Mutating a minibinder against an Enterobacteriaceae prophage protein

The target is a prophage protein from Enterobacteriaceae, and the chain used here may be one domain of it. Its binding site is mostly helical surface, with adjoining loops and a short stretch of strand. The binder is a helical miniprotein of 74 residues. All structures and binding effects described here come from computation, with none measured by experiment.

Target sequence: MPMKFDEILKQRDKYHADNMETMNINDYRAFLETGALIEKDRHGFVRCALSGEMLAVNPEQIDALIEFLKGIRD

Starting binder sequence: PSADEIIRRIAALSPDDRREVIQLMRLYVWLMNGPAAAPELRLSDEEFLRTWSPEDAEEFLEQFLEWLARRRAQ

The predicted pose of the binder on its target:
């Protein structure tokens, strides 16, 4: 493994704390694909990756979450 | 070790630990490859795990388990 496990953990902490404010949008899109921020599990449930808390468990709830996010971006 | 053996070892973890190790493996791929990792990171967990060499996945899993043991000892 070219990167040591302890370095991966340090990057996870730094990545969640420091990197979001400086990340360009293309890197942010790729970051979302990792599932490190928000994941969709094998049941189709959308979860907070760190806590495991379910955010939405069906398409209607996903759509509602999207509309909520649109509202708070302003 | 075989890919099937490593996948079975990860599947035998608690749901929380299994989720965490796979998320860390996905983060590692992102850190190594950046945006070029996007196709690999869109794979299901099982398909994603099969992209790893069994040797690398075993090493990662063992480092994760050592870290997990230290965290629980605190």
């Amino acid at each position: 493994m070219p990167m040591k496990f302890d370095e991966i953990l340090k990057q996870r902490d730094k990545y969640h704390a420091d990197n979001m404010e400086t990340m360009n949008i293309n890197d942010y899109r790729a970051f979302l694909e990792t599932g490190a921020l928000i994941e969709k599990d094998r049941h189709g449930f959308v979860r907070c990756a760190l806590s495991g808390e379910m955010l939405a468990v069906n398409p209607e709830q996903i759509d509602a979450l999207i509309e909520f996010l649109k509202g708070i971006r302003d | 070790p075989s890919a099937d053996e490593i996948i079975r070892r990860i599947a035998a973890l608690s749901p929380d630990d299994r989720r965490e190790v796979i998320q860390l493996m996905r983060l590692y791929v992102w850190l190594m490859n950046g945006p070029a990792a996007a196709p690999e990171l869109r794979l299901s967990d099982e398909e994603f795990l099969r992209t790893w060499s069994p040797e690398d996945a075993e090493e990662f899993l063992e480092q994760f388990l050592e870290w997990l043991a230290r965290r629980r000892a605190q």

In the starting model, the binder's second helix runs across target Leu9, Arg12, Tyr15 and Thr34 and reaches Glu39 on the strand. Its fifth helix covers the target's N-terminal end, around Met1 and Phe5. Each variant adds one mutation to the current lead, which at first is the starting design.

The first change is glutamine 63 to lysine, in the binder's fifth helix. The predicted hold on the target is neither tighter nor looser. Glutamine rests against target Phe5, and lysine does the same. Both have a flexible run of methylene groups that can lie along an aromatic ring, which may matter more here than the group at the tip. The lead keeps its glutamine.

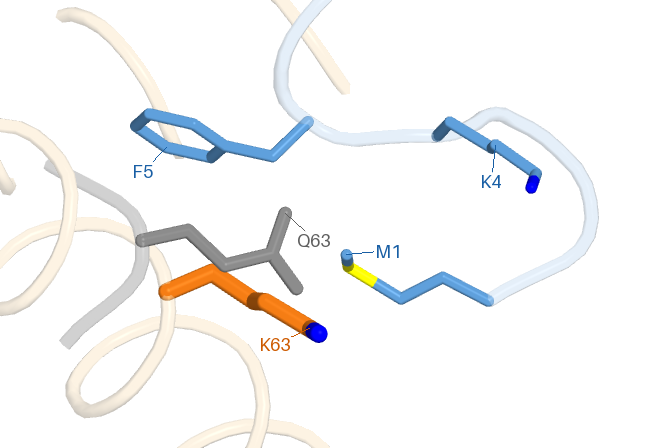
Glutamine 63 to lysine near target Met1, Lys4 and Phe5, with the old side chain in gray, the new one in orange and target residues in blue. Dashes in these pictures mark polar contacts in a single prediction; a bond that most other predictions lack is treated as absent in the text.

Glutamine 23 to asparagine, in the second helix, is predicted to be unfavorable for binding. The glutamine forms a hydrogen bond with target Glu39. Asparagine offers the same amide on a side chain one carbon shorter, so it may fall short of that partner. The variant cannot be placed reliably on the target, which leaves this explanation tentative. Gln23 stays.

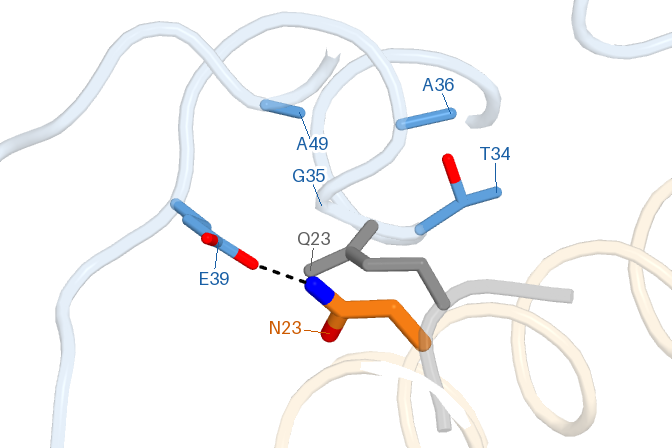
Glutamine 23 to asparagine, with target Thr34, Gly35, Ala36 and Glu39.

In the glutamine 63 to valine variant, modelled recognition of the target is poorer. The binding arrangement is uncertain, so the fate of the contact with target Phe5 is unknown. Valine is short, branches close to the backbone and suits a helix less well than glutamine or lysine. Any of these could explain why it fails where lysine is tolerated. The mutation is dropped.

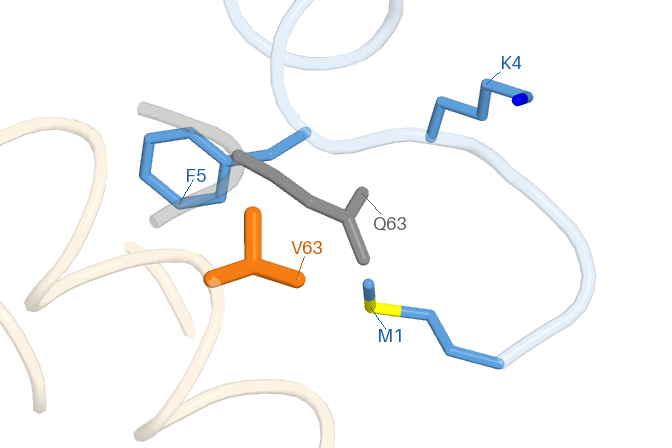
Glutamine 63 to valine, with target Met1, Lys4 and Phe5.

If phenylalanine 60 in the fifth helix is mutated to glutamate, binding is expected to stay about the same. The ring lies against target Met1, Phe5 and Ile8, whereas glutamate only grazes Pro2 through Phe5 and Ile8. Elsewhere, binder Leu27 gains contact with target Ile8, Tyr15 and Thr34, while binder Trp30 loses Tyr15 and Thr34 and binder Met32 loses Pro2. This redistribution may offset the missing ring. The lead is unchanged.

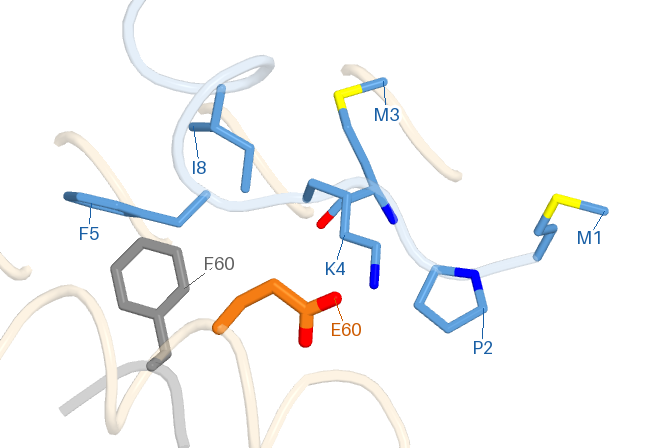
Phenylalanine 60 to glutamate, with target Met1, Pro2, Met3, Lys4, Phe5 and Ile8.

The binder with tryptophan 30 to phenylalanine, in the second helix, is predicted to outbind the current lead. Tryptophan sits among target Tyr15, Asp27, Ala30 and Thr34. Phenylalanine keeps all of these and adds target Phe31. Binder Leu27 also reaches Phe31, binder Gln23 meets target Ala36, and binder Pro35 meets target Asn26. The smaller ring seems to fit this largely nonpolar hollow better, letting its neighbors draw closer. This variant becomes the current lead.

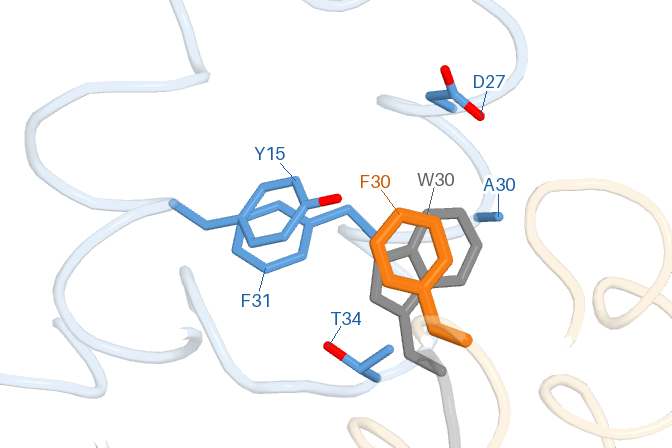
Tryptophan 30 to phenylalanine, with target Tyr15, Asp27, Ala30, Phe31 and Thr34.

The computed consequence of leucine 27 to phenylalanine, one helical turn away, is greatly strengthened binding. In the lead, leucine touches target Ile8, Arg12 and Phe31. Phenylalanine gives up Ile8, keeps the others and extends to Gln11, Tyr15, Thr34 and Ala36. Binder Gln23 gains a hydrogen bond to target Arg12, although binder Leu24, Tyr28 and Met32 lose contact with target Phe5, Met3 and Pro2, respectively. The flat ring probably fills space that leucine leaves open between the target's aromatic residues and the aliphatic part of Arg12. The lead now carries both Phe27 and Phe30.

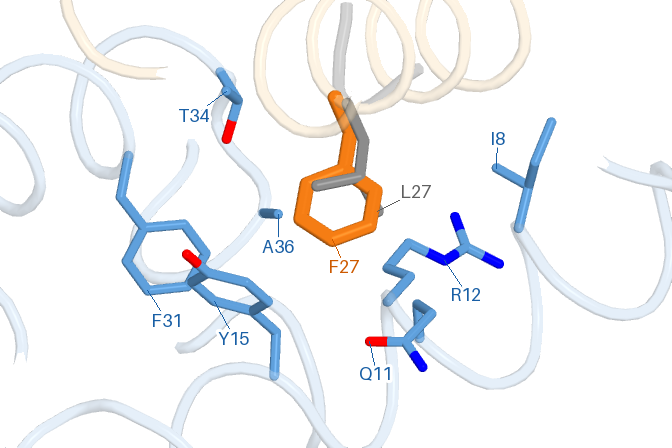
Leucine 27 to phenylalanine, with target Ile8, Gln11, Arg12, Tyr15, Phe31, Thr34 and Ala36.

The next change is glycine 34 to arginine, in the loop after the binder's second helix. The predicted hold on the target is much looser. Glycine only brushes target Ala30. Arginine lies against target Tyr15 and hydrogen bonds to it, but the adjacent binder Pro35 loses target Asn26 and Asp27. Glycine can adopt backbone angles that are costly for other residues, so the turn may depend on it to position the proline. Gly34 is retained.

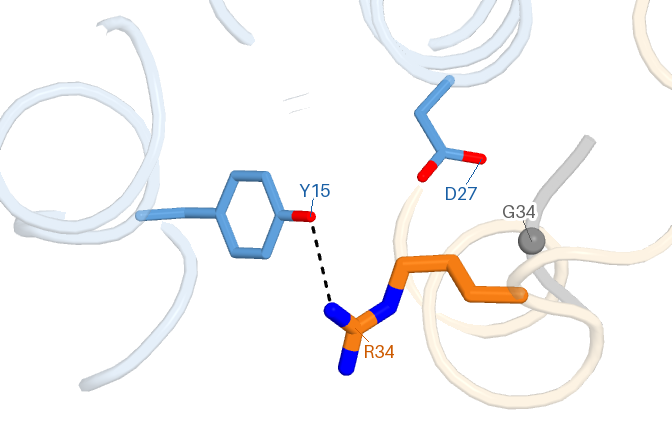
Glycine 34 to arginine, with target Tyr15 and Asp27.

Proline 35 to glycine, at the start of the third helix, is unfavorable for binding in the model. Proline's ring rests on target Asn26 and Asp27, while glycine makes only glancing contact with Tyr15. Distant contacts shift too. Binder Asp16 loses its salt bridge to target Arg42, binder Gln23 loses its hydrogen bond to target Arg12, and binder Arg19 leaves target Asp41 and comes near the like-charged Lys40. Proline likely supplies both packing surface and rigidity, and it stays in the lead.

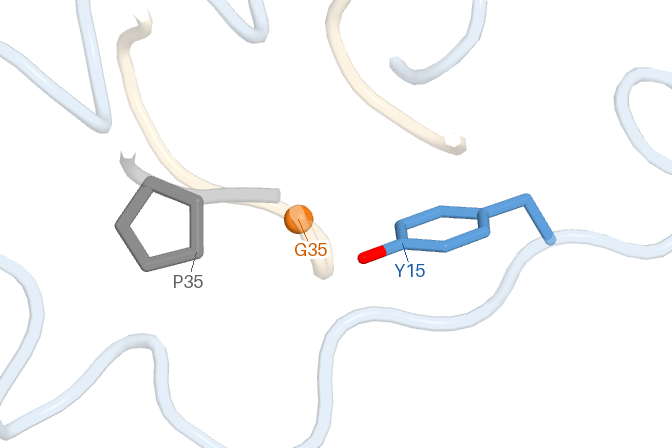
Proline 35 to glycine near target Tyr15, with the old binder laid onto the new pose.

In the glutamine 23 to aspartate variant, predicted recognition of the target is far poorer. In the current lead, this glutamine hydrogen bonds to target Arg12, Glu39 and the backbone of Gly35, and nestles against Gly35 and Ala36. Aspartate loses these contacts and puts a negative charge near Glu39. The salt bridge from binder Glu20 to target Arg12 also disappears. Together with the asparagine result, this suggests a need for glutamine's reach and for an amide that can both donate and accept hydrogen bonds. The mutation is discarded.

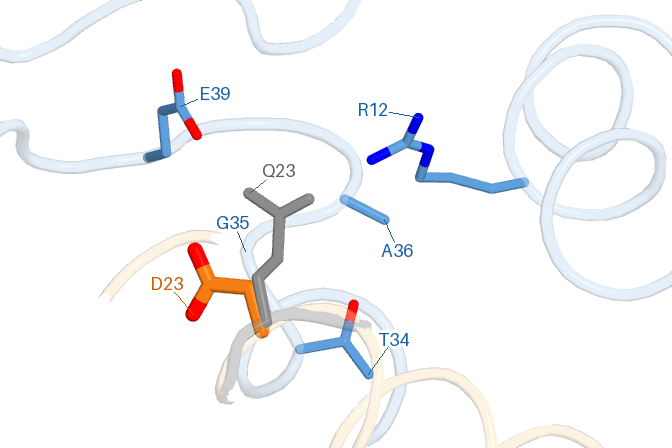
Glutamine 23 to aspartate, with target Arg12, Thr34, Gly35, Ala36 and Glu39.

If arginine 42 in the binder's third helix is mutated to lysine, binding is expected to weaken sharply. Both side chains lie against target Glu33, and both are positive. Binder Gln23 loses its hydrogen bond to target Arg12, while binder Leu31 gains target Ile8 and binder Gln63 bonds to the backbone of target Phe5. These shifts hint at a subtly different seating, but the local contacts do not explain so large a loss. The lead keeps arginine.

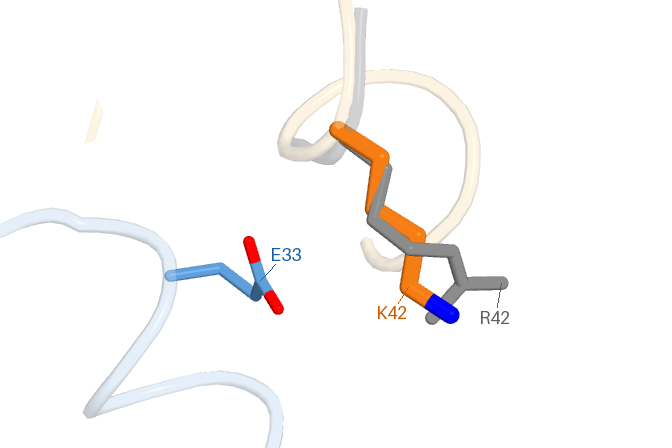
Binder arginine 42 to lysine, with target Glu33.

The binder with arginine 26 to tyrosine, in the second helix, is predicted to underperform the current lead by a wide margin. Tyrosine touches target Thr34 just as arginine does. However, binder Glu20 and Gln23 both lose their polar links to target Arg12, and binder Arg42 loses target Glu33. A stiff ring replacing a flexible, positive side chain may disturb how the helix sits along this acidic edge. Arg26 remains.

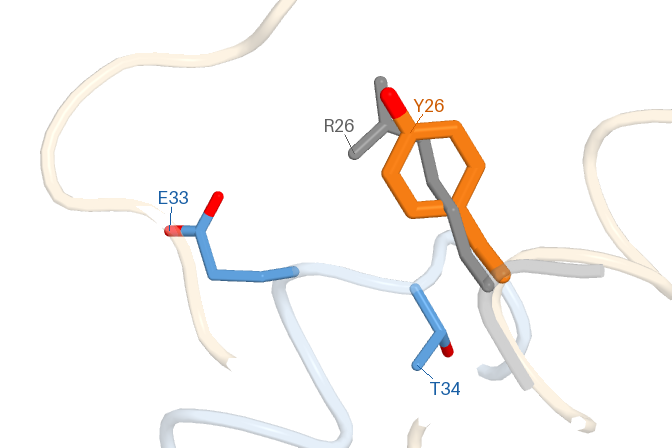
Arginine 26 to tyrosine, with target Glu33 and Thr34.

The modelled consequence of arginine 19 to proline, early in the second helix, is severely weakened binding. Arginine lies against target Asp41, while proline makes no consistent contact with the target. The salt bridge between binder Glu20 and target Arg12 is lost as well. The mutation removes a positive charge beside the acidic Glu39 and Asp41 of the target's strand. Proline also lacks the backbone amide hydrogen that a helix uses, which may add strain. The lead is unchanged.

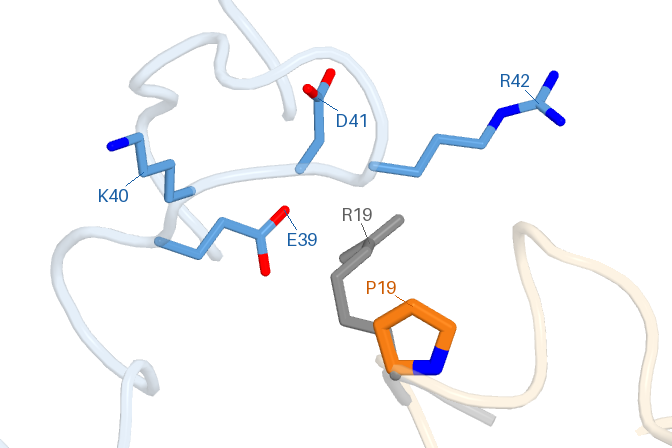
Arginine 19 to proline, with target Glu39, Lys40, Asp41 and Arg42.

Back in the fifth helix, the change is phenylalanine 60 to tyrosine. The predicted hold on the target is looser. The ring still meets target Met1, Phe5 and Ile8, and binder Tyr28 gains target Pro2, but binder Glu59 loses its hydrogen bond to the backbone of Met1. Since glutamate was tolerated here on an earlier lead, polarity alone is an unlikely cause. The added hydroxyl on a rigid ring may instead nudge the target's N-terminus aside. Phe60 is kept.

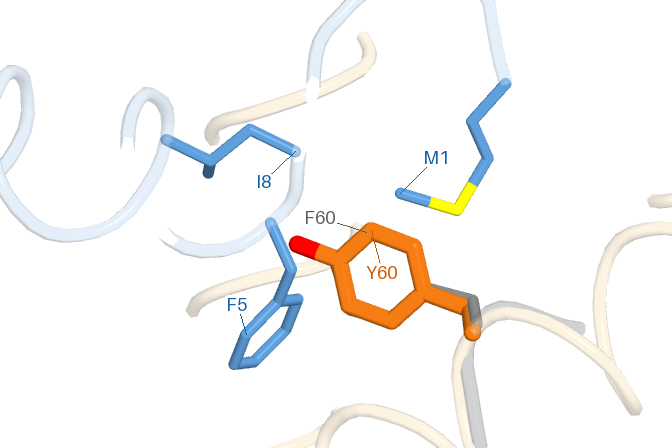
Phenylalanine 60 to tyrosine, with target Met1, Phe5 and Ile8.

Proline 15 to leucine, at the start of the binder's second helix, is computed to be unfavorable for binding. Proline only skims target Arg42, and leucine makes fuller contact with it, so the contacts do not account for the decline. Proline often suits the first turn of a helix, and that structural role may be worth more than the extra packing. The mutation is not carried forward.

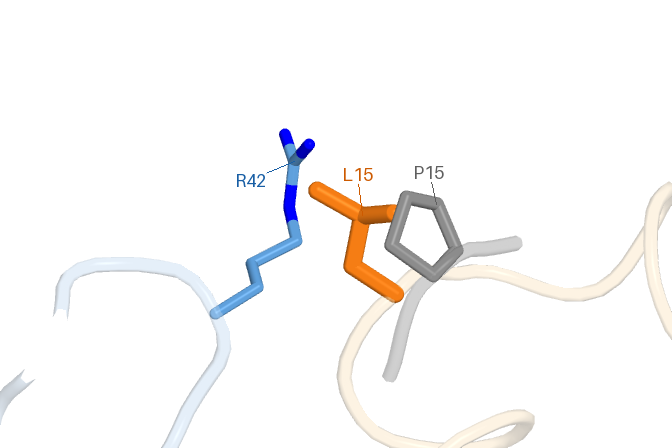
Proline 15 to leucine, with target Arg42.

In the phenylalanine 27 to tryptophan variant, predicted recognition of the target is much poorer. Tryptophan retains all of phenylalanine's partners, adds contact with target Ile8 and hydrogen bonds to its backbone. Yet binder Glu20 loses its salt bridge to target Arg12, and binder Gln23 loses its hydrogen bonds to target Glu39 and the Gly35 backbone. The larger ring probably props the helix away from these polar partners. Leucine appears too small for the pocket and tryptophan too large, and Phe27 stays.

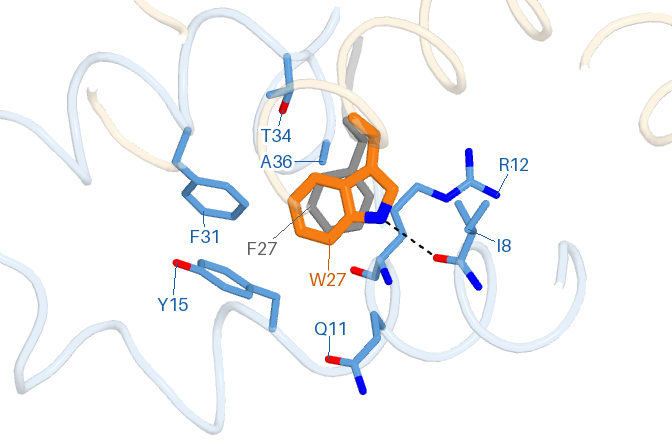
Phenylalanine 27 to tryptophan, with target Ile8, Gln11, Arg12, Tyr15, Phe31, Thr34 and Ala36.

If glutamate 59 in the fifth helix is mutated to aspartate, binding is expected to weaken markedly. Glutamate lies along target Met1 and hydrogen bonds to its backbone, whereas aspartate hardly reaches it. The charge is the same, so length is the likely issue, perhaps compounded by aspartate's poorer fit in helices. Binder Tyr28, Leu31 and Gln63 pick up contacts with target Met1, Ile8 and the Phe5 backbone, respectively, without making up the loss. The lead keeps Glu59.

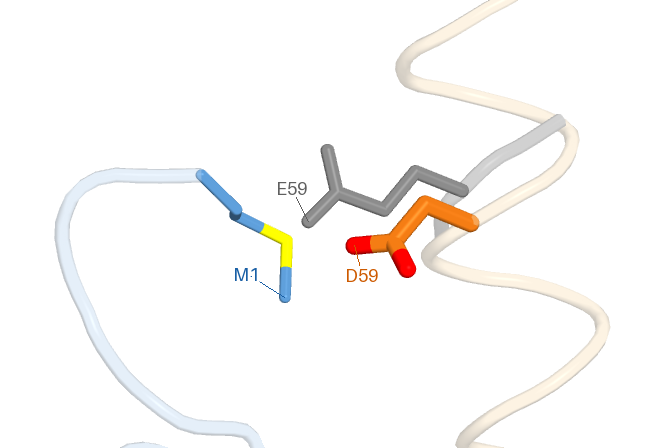
Glutamate 59 to aspartate, with target Met1.

The binder with phenylalanine 30 to valine is predicted to fall far behind the current lead. Phenylalanine fills the hollow lined by target Tyr15, Asp27, Ala30, Phe31 and Thr34. The valine variant yields no dependable model of the complex, so its contacts are unknown. Valine is plausibly too small to span a site where tryptophan is accommodated and phenylalanine does better. Phe30 is retained.

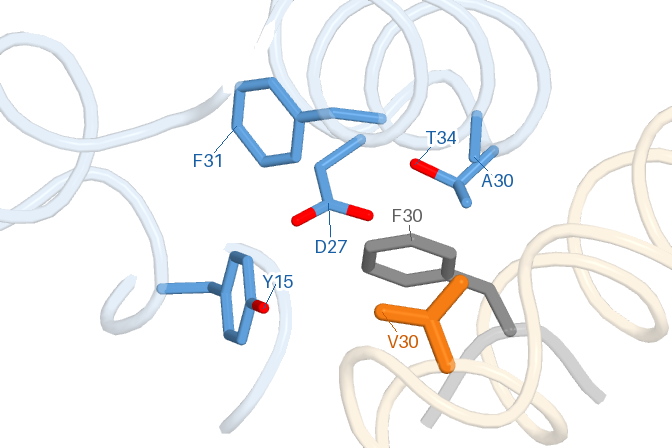
Phenylalanine 30 to valine, with target Tyr15, Asp27, Ala30, Phe31 and Thr34.

The computed consequence of arginine 19 to tyrosine is strongly weakened binding. Tyrosine preserves the contact with target Asp41, but the salt bridge from binder Glu20 to target Arg12 is lost, as it is with proline. Two very different uncharged replacements give similar results, which suggests that arginine's charge and flexible reach matter more than simply touching the strand. Arg19 stays.

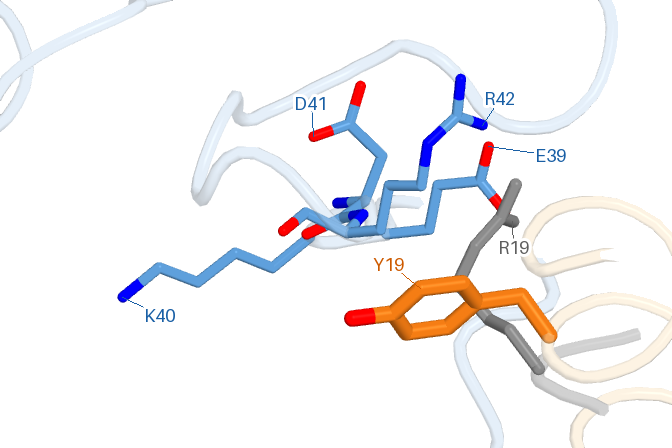
Arginine 19 to tyrosine, with target Glu39, Lys40, Asp41 and Arg42.

The change in this variant is aspartate 16 to glutamate, near the start of the second helix. The predicted hold on the target is about the same. Aspartate forms a salt bridge with target Arg42, and glutamate keeps it while adding some packing against that residue. The long arginine side chain can presumably adjust to either acid. The lead retains Asp16.

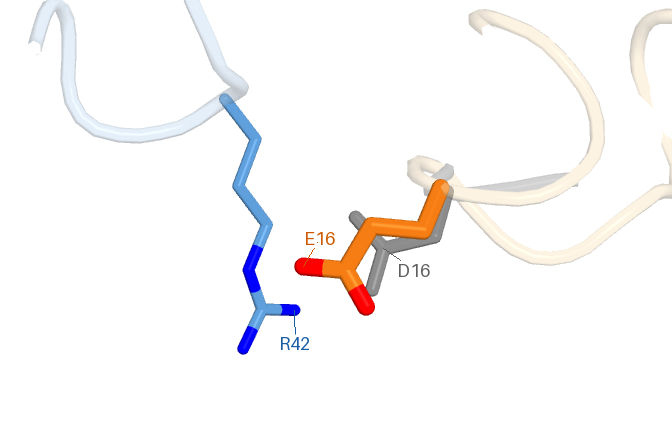
Aspartate 16 to glutamate, with target Arg42.

The best design overall carries two mutations, tryptophan 30 to phenylalanine and leucine 27 to phenylalanine. It is predicted to bind far better than the starting design, and its interface is modelled with confidence.

Final binder sequence: PSADEIIRRIAALSPDDRREVIQLMRFYVFLMNGPAAAPELRLSDEEFLRTWSPEDAEEFLEQFLEWLARRRAQ

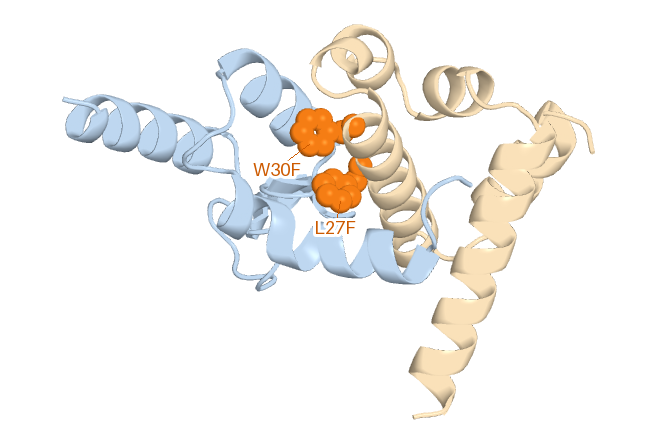
The final complex, with the target in pale blue, the binder in pale orange and the side chains that differ from the start as orange spheres.

The predictions favor a binder centered on phenylalanines at positions 27 and 30, filling the surface around target Tyr15, Phe31 and Thr34. Size matters, since tryptophan does less well at both positions, as do leucine at 27 and valine at 30. Beside this core, the models prefer glutamine at binder position 23 to link target Arg12, Gly35 and Glu39, and disfavor a shorter or acidic residue there. The salt bridge from binder Glu20 to target Arg12 disappears in several of the weakest variants and looks worth protecting.

Around the rim, the predictions favor arginine at binder positions 19, 26 and 42, either acid at 16, and glutamate at 59 to reach target Met1. Position 63 accepts a long, flexible side chain against target Phe5 but not valine, and position 60 is better left as phenylalanine than enlarged to tyrosine. Binder Pro15, Gly34 and Pro35 are best kept, probably in part for the backbone shape they set. Above all, the models discourage adding bulk for a new local contact when it costs established contacts nearby.